The target is a YCII-related domain-containing protein, or possibly one domain of it.

Target sequence: MRVMVMVKATPSSEAGAMPDGQLLADMGRYNEELVKAGVMLAGEGLHPSSRGVRVRFSGSTRTVTDGPFTETHELVAGFWLWQVRSMEEAIEWVRRCPNPMPEDSEIEIRPVFEAEDFGPEFTPELREQEERLRQTLASRG

Starting nanobody, numbered sequentially along the chain: QVQLQESGGGLVQAGGSLRLSCAASGNFFAFFGMGWYRQAPGKEREFVAAIDFFGRTNYADSVKGRFTISRDNAKNTVYLQMNSLKPEDTAVYYCASTSGTYWGQGTQVTVSS

Backbone model:
Amino acid sequence: MRVMVMVKATPSSEAGAMPDGQLLADMGRYNEELVKAGVMLAGEGLHPSSRGVRVRFSGSTRTVTDGPFTETHELVAGFWLWQVRSMEEAIEWVRRCPNPMPEDSEIEIRPVFEAEDFGPEFTPELREQEERLRQTLASRG
Amino acid sequence: QVQLQESGGGLVQAGGSLRLSCAASGNFFAFFGMGWYRQAPGKEREFVAAIDFFGRTNYADSVKGRFTISRDNAKNTVYLQMNSLKPEDTAVYYCASTSGTYWGQGTQVTVSS
């Protein structure tokens, strides 16, 4: 199964605070373990929400709002995409993660939709279309 | 298995600029914290700059405001833009992972007065 693993923002990450050398080294070793285990599929860090934008959809209206955004614990500072056997495996990997922030923080794990999670409205034709798009994106990578 | 190769070193006059590049071979470069370290003759190797997995940067005080680290994950490359170079910046510059696991061979930077 695939999971999205989201590092939630903190006041320090929203302020652009710099990590120290020990945090850099610890996170580096952890990520190398994920790669060696074949768990890591993708991952990126994100800029603070002050560099972000929201577009609100309301009927035919599109409203653009610049960051920063409130509700810091609802914001994402970085993410991984993992290939794991179960949610229990994902939780165990996250338990072993060094705290990515210089303060109390949180990591959210959420299952990614797979083809079997869609109902009968996901026709063979639509599945073929999605597979074509995935192949195109993979060939660019 | 990751291999690192630095380039862009050379001789430059004081006040000049250089851009160092570090090309990584293999997949998964985007997931590594990367850094630049330097060693002058007869001195200990010292930290210069790092960029972590989340894009957070850190700089040695001696280079802050003059040097900029960046990365291009599509090219598997880390850059060090060095501006306002001084003779004391003369060293061999190494690219490395922040874990300490992977190191490049080094590139010479010489700043003449």

Every structure and outcome here is computed by a model, not measured in an assay.

Round one makes the change R56P, and predicted affinity goes down. The binder's Arg56, in CDR2, rests against the target's Pro19 and hydrogen-bonds to the target backbone at Pro100. With proline there, the model cannot place the binder reliably. Proline is short and restricts the backbone, so it probably cannot reach these target loops and may distort CDR2 as well. The starting design remains the current lead.

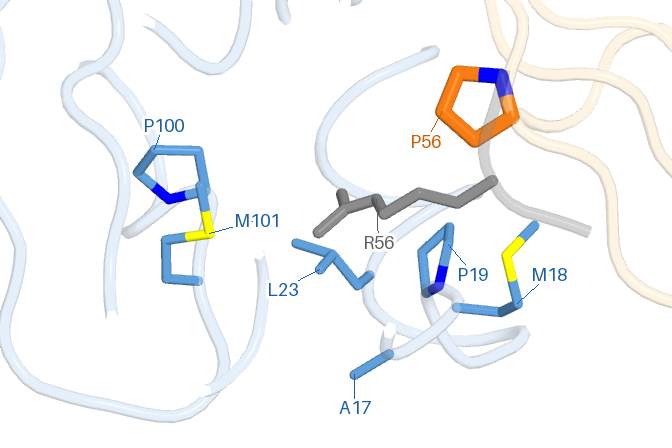
R56P beside target Met18, Pro19, Pro100 and Met101, with the old side chain gray, the new one orange and target residues blue. Throughout, dashed lines are the polar contacts of just the one model drawn; some don't hold up in repeat predictions, and the text doesn't count them.

Let's talk about T98S/S99L. The pair is predicted to hurt binding badly. In the binder's CDR3, Thr98 touches target Leu24 and hydrogen-bonds to its backbone, while Ser99 lies against target Gly28 and Arg29 and hydrogen-bonds to Glu32. The variant has no trustworthy pose. Serine at 98 gives up a methyl group and leucine at 99 trades a hydroxyl for bulk, but this round cannot separate their effects. Both are dropped.

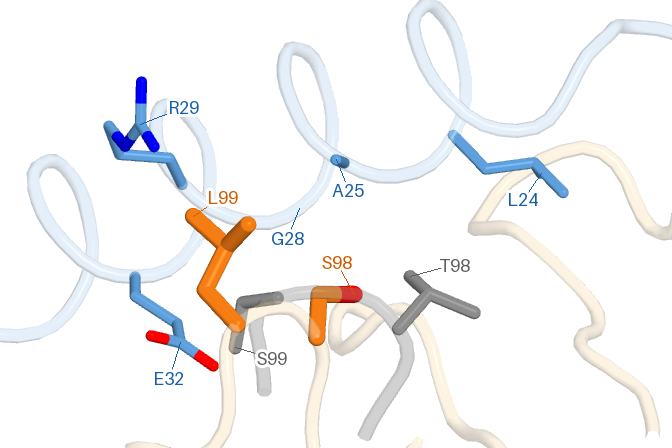
T98S/S99L with target Leu24, Ala25, Gly28, Arg29 and Glu32.

The modeled complex suggests that S99W loosens binding greatly relative to the current lead. Its placement is again uncertain, and this time binder position 99 alone is responsible. Serine nestles against the target helix at Gly28, where the lack of a side chain allows a close approach. Tryptophan likely needs too much room and cannot reproduce serine's short hydrogen bond to target Glu32. Ser99 stays.

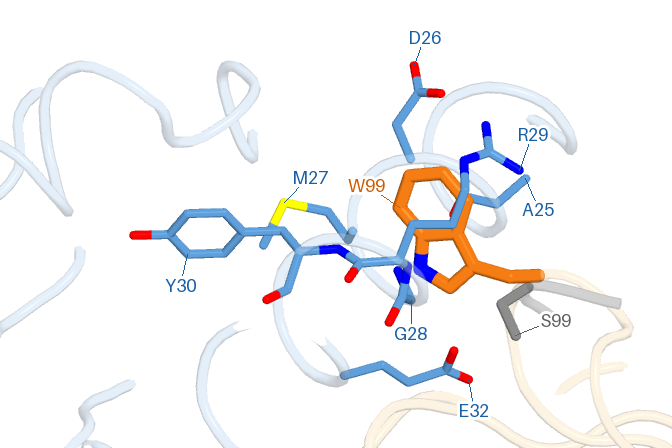
S99W laid onto the earlier design's pose, near target Ala25, Gly28, Arg29 and Glu32.

For S99H/T101Y, the model expects binding to fall sharply. The binder's Ser99 and Thr101 both hydrogen-bond to target Glu32, and no dependable pose emerges once they are replaced. Histidine and tyrosine can donate hydrogen bonds too, but their rings probably put the donors at the wrong distance. Neither change can be blamed individually, and neither is kept.

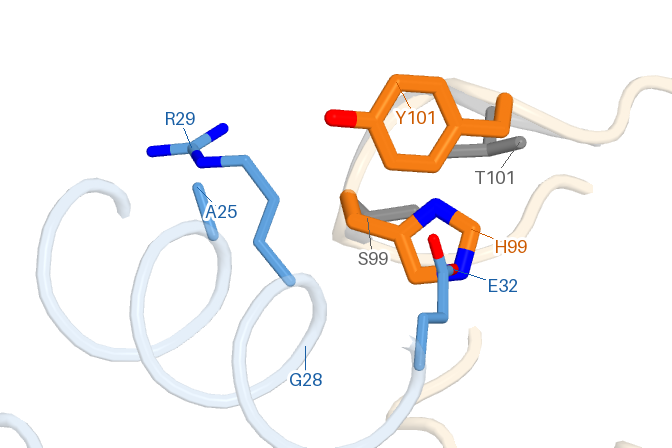
S99H/T101Y laid onto the earlier design's pose, near target Ala25, Gly28, Arg29 and Glu32.

Round five brings N58V, and predicted affinity is flat. The binder's Asn58, in CDR2, hydrogen-bonds to the target backbone at Pro19. Valine loses that bond but gains nonpolar contact with target Met18, Pro19 and Leu24. The gain and the loss appear to cancel, and the current lead keeps asparagine.

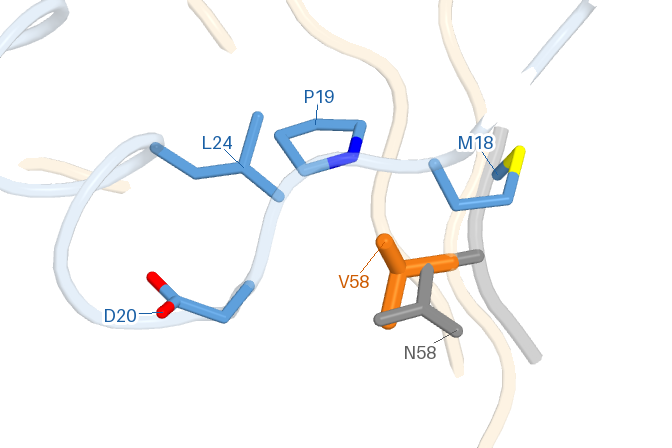
N58V with target Met18, Pro19, Asp20 and Leu24.

Next comes T57V, which is predicted to leave binding about the same. The binder's Thr57 only grazes target Met18 and Pro19, whereas the similarly shaped but nonpolar valine settles against Met18. Elsewhere, binder Phe31 picks up target Val35, and binder Phe54 picks up target Trp80. Extra contacts do not necessarily make a better design, and the change is set aside.

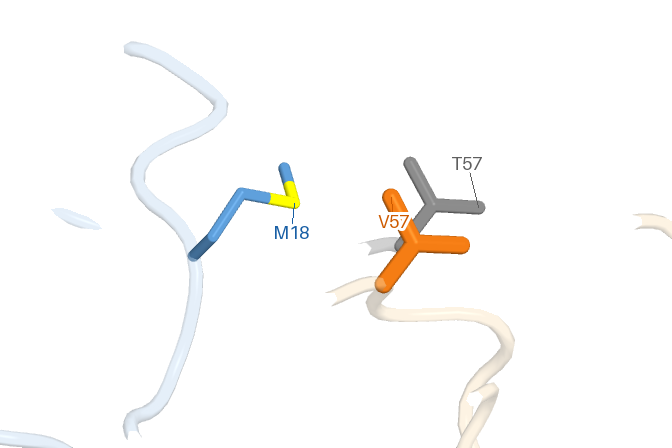
T57V next to target Met18.

With F28N, the modeled complex points to tighter binding than the current lead offers. Position 28 of the binder, in CDR1, touches target Val35 as either phenylalanine or asparagine, so the local contacts do not explain the gain. The differences lie elsewhere: binder Phe31 now meets target Val35, and binder Phe54 adds target Glu44 and Trp80. Removing the ring may let the loops settle better, although T57V produced similar contacts without benefit. F28N joins the current lead.

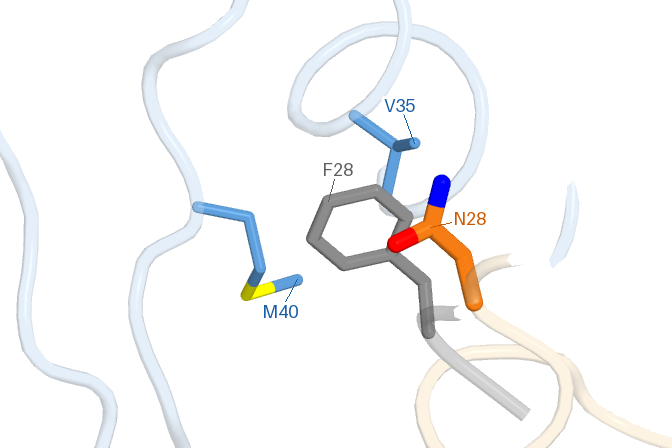
F28N with target Val35 and Met40.

For F32I, the model expects binding to fall. The binder's Phe32, in CDR1, lies across Glu32 and Val35 on the target helix. Isoleucine loses Val35 and keeps only a glancing contact with the glutamate. Hydrophobicity alone seems insufficient here, with the reach and flat face of the ring likely needed to cover both residues. Phe32 is retained.

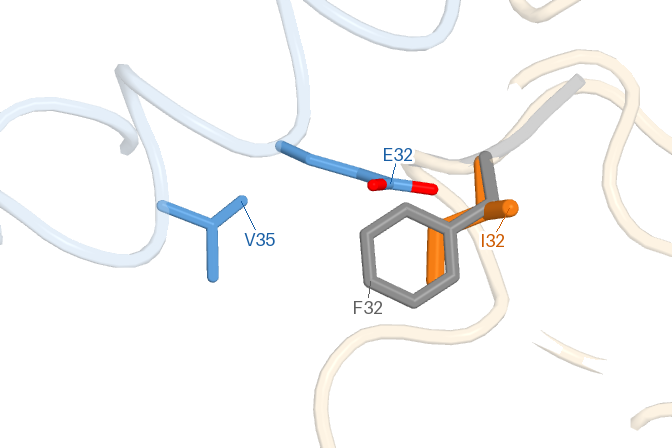
F32I with target Glu32 and Val35.

Round nine tries D52N, and predicted affinity is far down. The binder's Asp52, in CDR2, sits against target Leu24, and the asparagine variant cannot be positioned with confidence. Contact with a leucine does not explain why the charge should matter. The carboxylate may help hold CDR2 in shape, but that is conjecture. Aspartate stays.

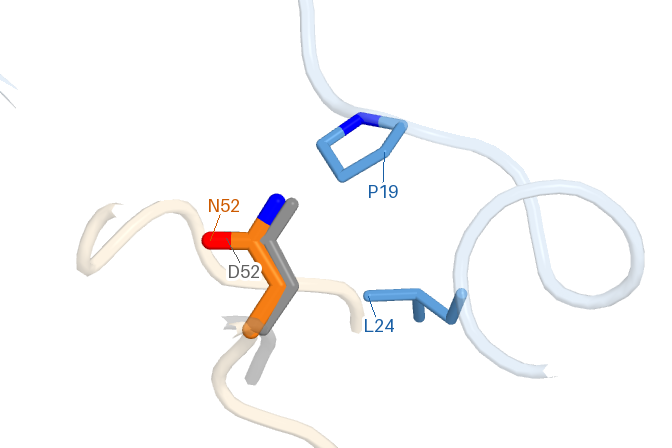
D52N with target Pro19 and Leu24.

Consider F53L, which is predicted to help binding. In the current lead, CDR2's Phe53 contacts target Gly43 and Trp80. Leucine keeps Gly43 and exchanges Trp80 for Asn31 on the target helix. Meanwhile, binder Asn58 gains contact with target Gly21 and a hydrogen bond to its backbone. The smaller nonpolar side chain may fit better between helix and strand, letting the rest of CDR2 draw closer. F53L is carried forward.

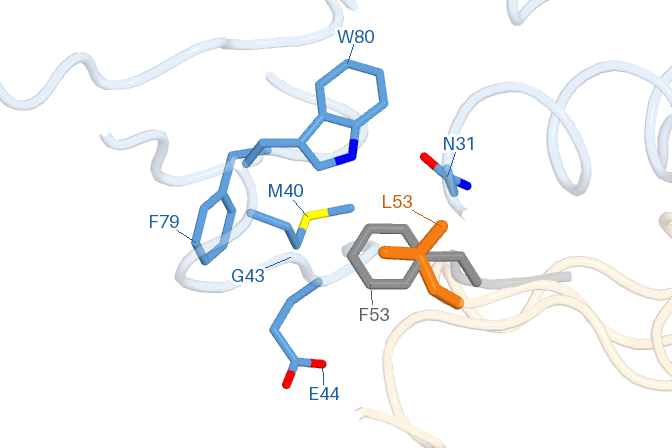
F53L with target Asn31, Met40, Gly43 and Trp80.

The modeled complex suggests that R56W leaves binding essentially unchanged. The binder's Arg56 touches target Met18 and Pro19 and hydrogen-bonds to the Pro100 backbone. Tryptophan gives up that bond but spreads over target Met18, Pro19, Ala77, Pro100 and Met101. Binder Phe54 also gains target Gly43 and Phe79, plus a backbone-to-backbone hydrogen bond with Gly45. Unlike proline, tryptophan has the reach for this site, and its packing plausibly offsets the lost bond. The current lead keeps arginine.

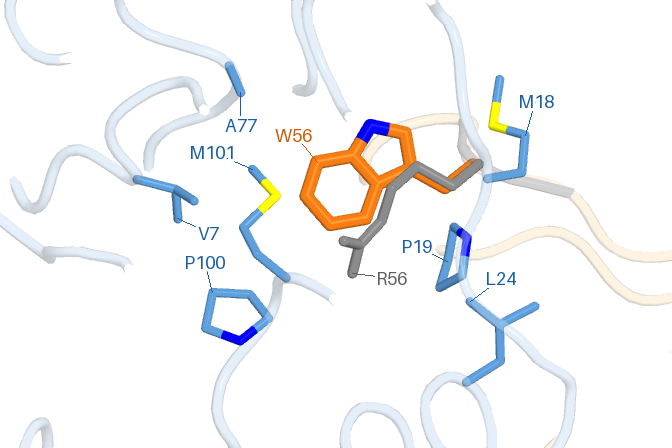
R56W with target Met18, Pro19, Ala77, Pro100 and Met101.

For F32R, the model expects a steep fall in binding. The binder's Phe32 covers target Glu32 and Val35, and although arginine could in principle pair with that glutamate, no credible pose results. Together with F32I, this suggests that the spot rewards a broad aromatic surface more than a complementary charge. The change is discarded.

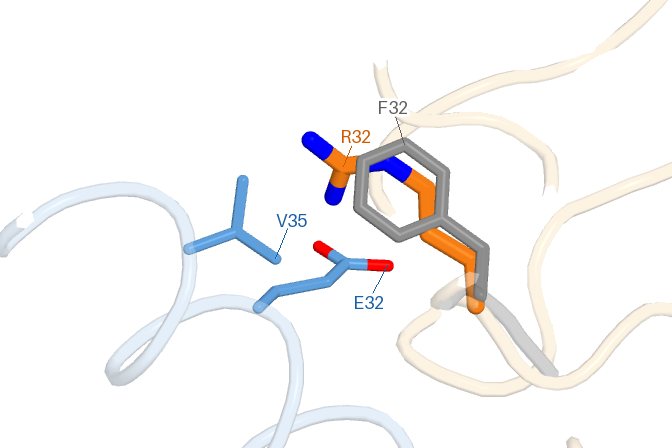
F32R laid onto the earlier design's pose, near target Glu32 and Val35.

Round thirteen makes the change N58S, and predicted affinity goes up. The binder's Asn58 hydrogen-bonds to the target backbone at Pro19 and Gly21 and touches Asp20 and Gly21. Serine preserves both bonds and the Asp20 contact while shedding the packing against Gly21, and binder Arg56 now reaches target Leu24. Where valine traded away hydrogen bonding and broke even, serine keeps it in less space, which may allow a closer fit. N58S enters the current lead.

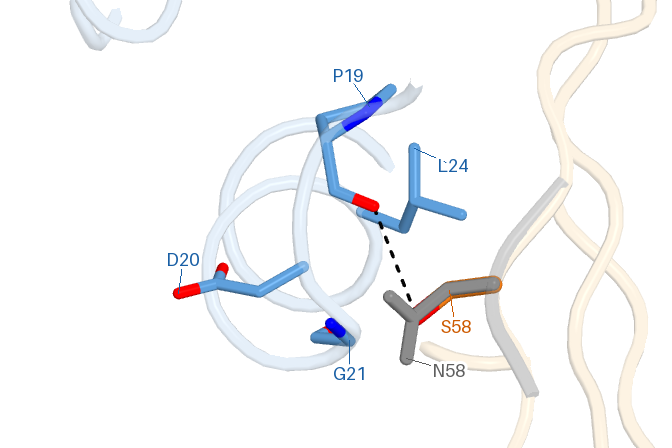
N58S with target Pro19, Asp20, Gly21 and Leu24.

Now take R56W/T57Y, a pair predicted to strengthen binding. Binder Trp56 again covers target Met18, Pro19, Ala77, Pro100 and Met101, giving up arginine's hydrogen bond and its Leu24 contact. Binder Tyr57 rests on target Met18, which threonine only brushed. In addition, the binder's framework Phe47 meets target Gly21, and its Phe54 gains target Phe79.

The two rings plausibly suit this largely nonpolar patch. R56W alone made no clear difference, but that was before Ser58 arrived, and T57Y is untested alone, so the credit belongs to the pair. Both changes are kept.

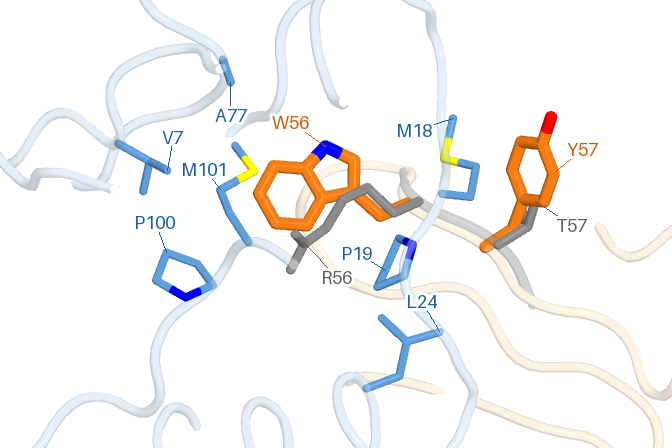
R56W/T57Y with target Met18, Pro19, Ala77, Pro100 and Met101.

For S99Y, the modeled complex indicates much looser binding than the current lead. Binder Ser99 sits against target Arg29 and Glu32 and hydrogen-bonds to the latter, while the tyrosine variant has no reliable placement. Tyrosine retains a hydroxyl but carries it at the far end of a ring. Every variant with a larger residue here has fared badly, consistent with a tight space against the helix. Serine remains.

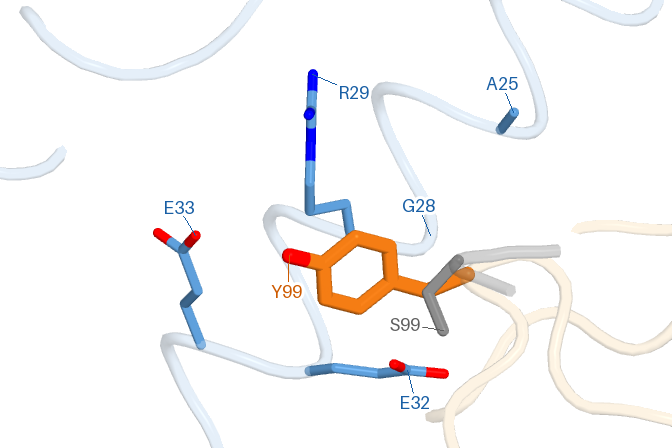
S99Y laid onto the earlier design's pose, near target Gly28, Arg29, Glu32 and Glu33.

The best design overall carries F28N/F53L/R56W/T57Y/N58S. It has a confidently modeled interface and is predicted to bind far better than the starting nanobody.

Final sequence: QVQLQESGGGLVQAGGSLRLSCAASGNNFAFFGMGWYRQAPGKEREFVAAIDLFGWYSYADSVKGRFTISRDNAKNTVYLQMNSLKPEDTAVYYCASTSGTYWGQGTQVTVSS

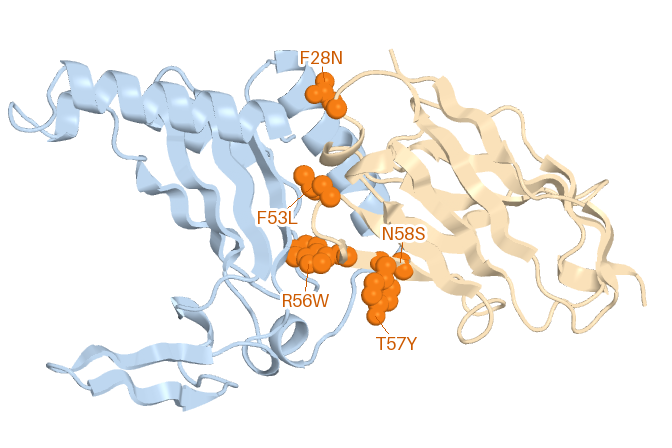
The whole final complex, with the target pale blue, the binder pale orange and the side chains that differ from the start as orange spheres.

Along the target helix, the predictions favor small hydroxyl-bearing residues in CDR3. Binder Ser97, Ser99 and Thr101 all hydrogen-bond to target Glu32, and binder Thr98 bonds to the backbone of target Leu24. In CDR1, they favor the ring of Phe32 over target Glu32 and Val35, with Phe31 covering target Val35 and Met40 through Ala42. Asparagine is preferred to phenylalanine at binder position 28.

In CDR2, the predictions favor keeping Asp52 and placing a compact leucine at 53, against target Asn31, Met40 and Gly43. Binder Phe54, never varied, lies on the target's strands at Val7, Gly43 through Gly45, Phe79 and Trp80. The target loops around Met18 and Pro100 suit binder Trp56 and Tyr57 together, with a small donor, Ser58, bonding to the target backbone at Pro19 and Gly21.

The predictions argue against bulk at binder position 99, isoleucine or arginine at 32, asparagine at 52 and proline at 56. They favor fitting each side chain to its patch of the target, since added nonpolar contact alone often brings no modeled gain.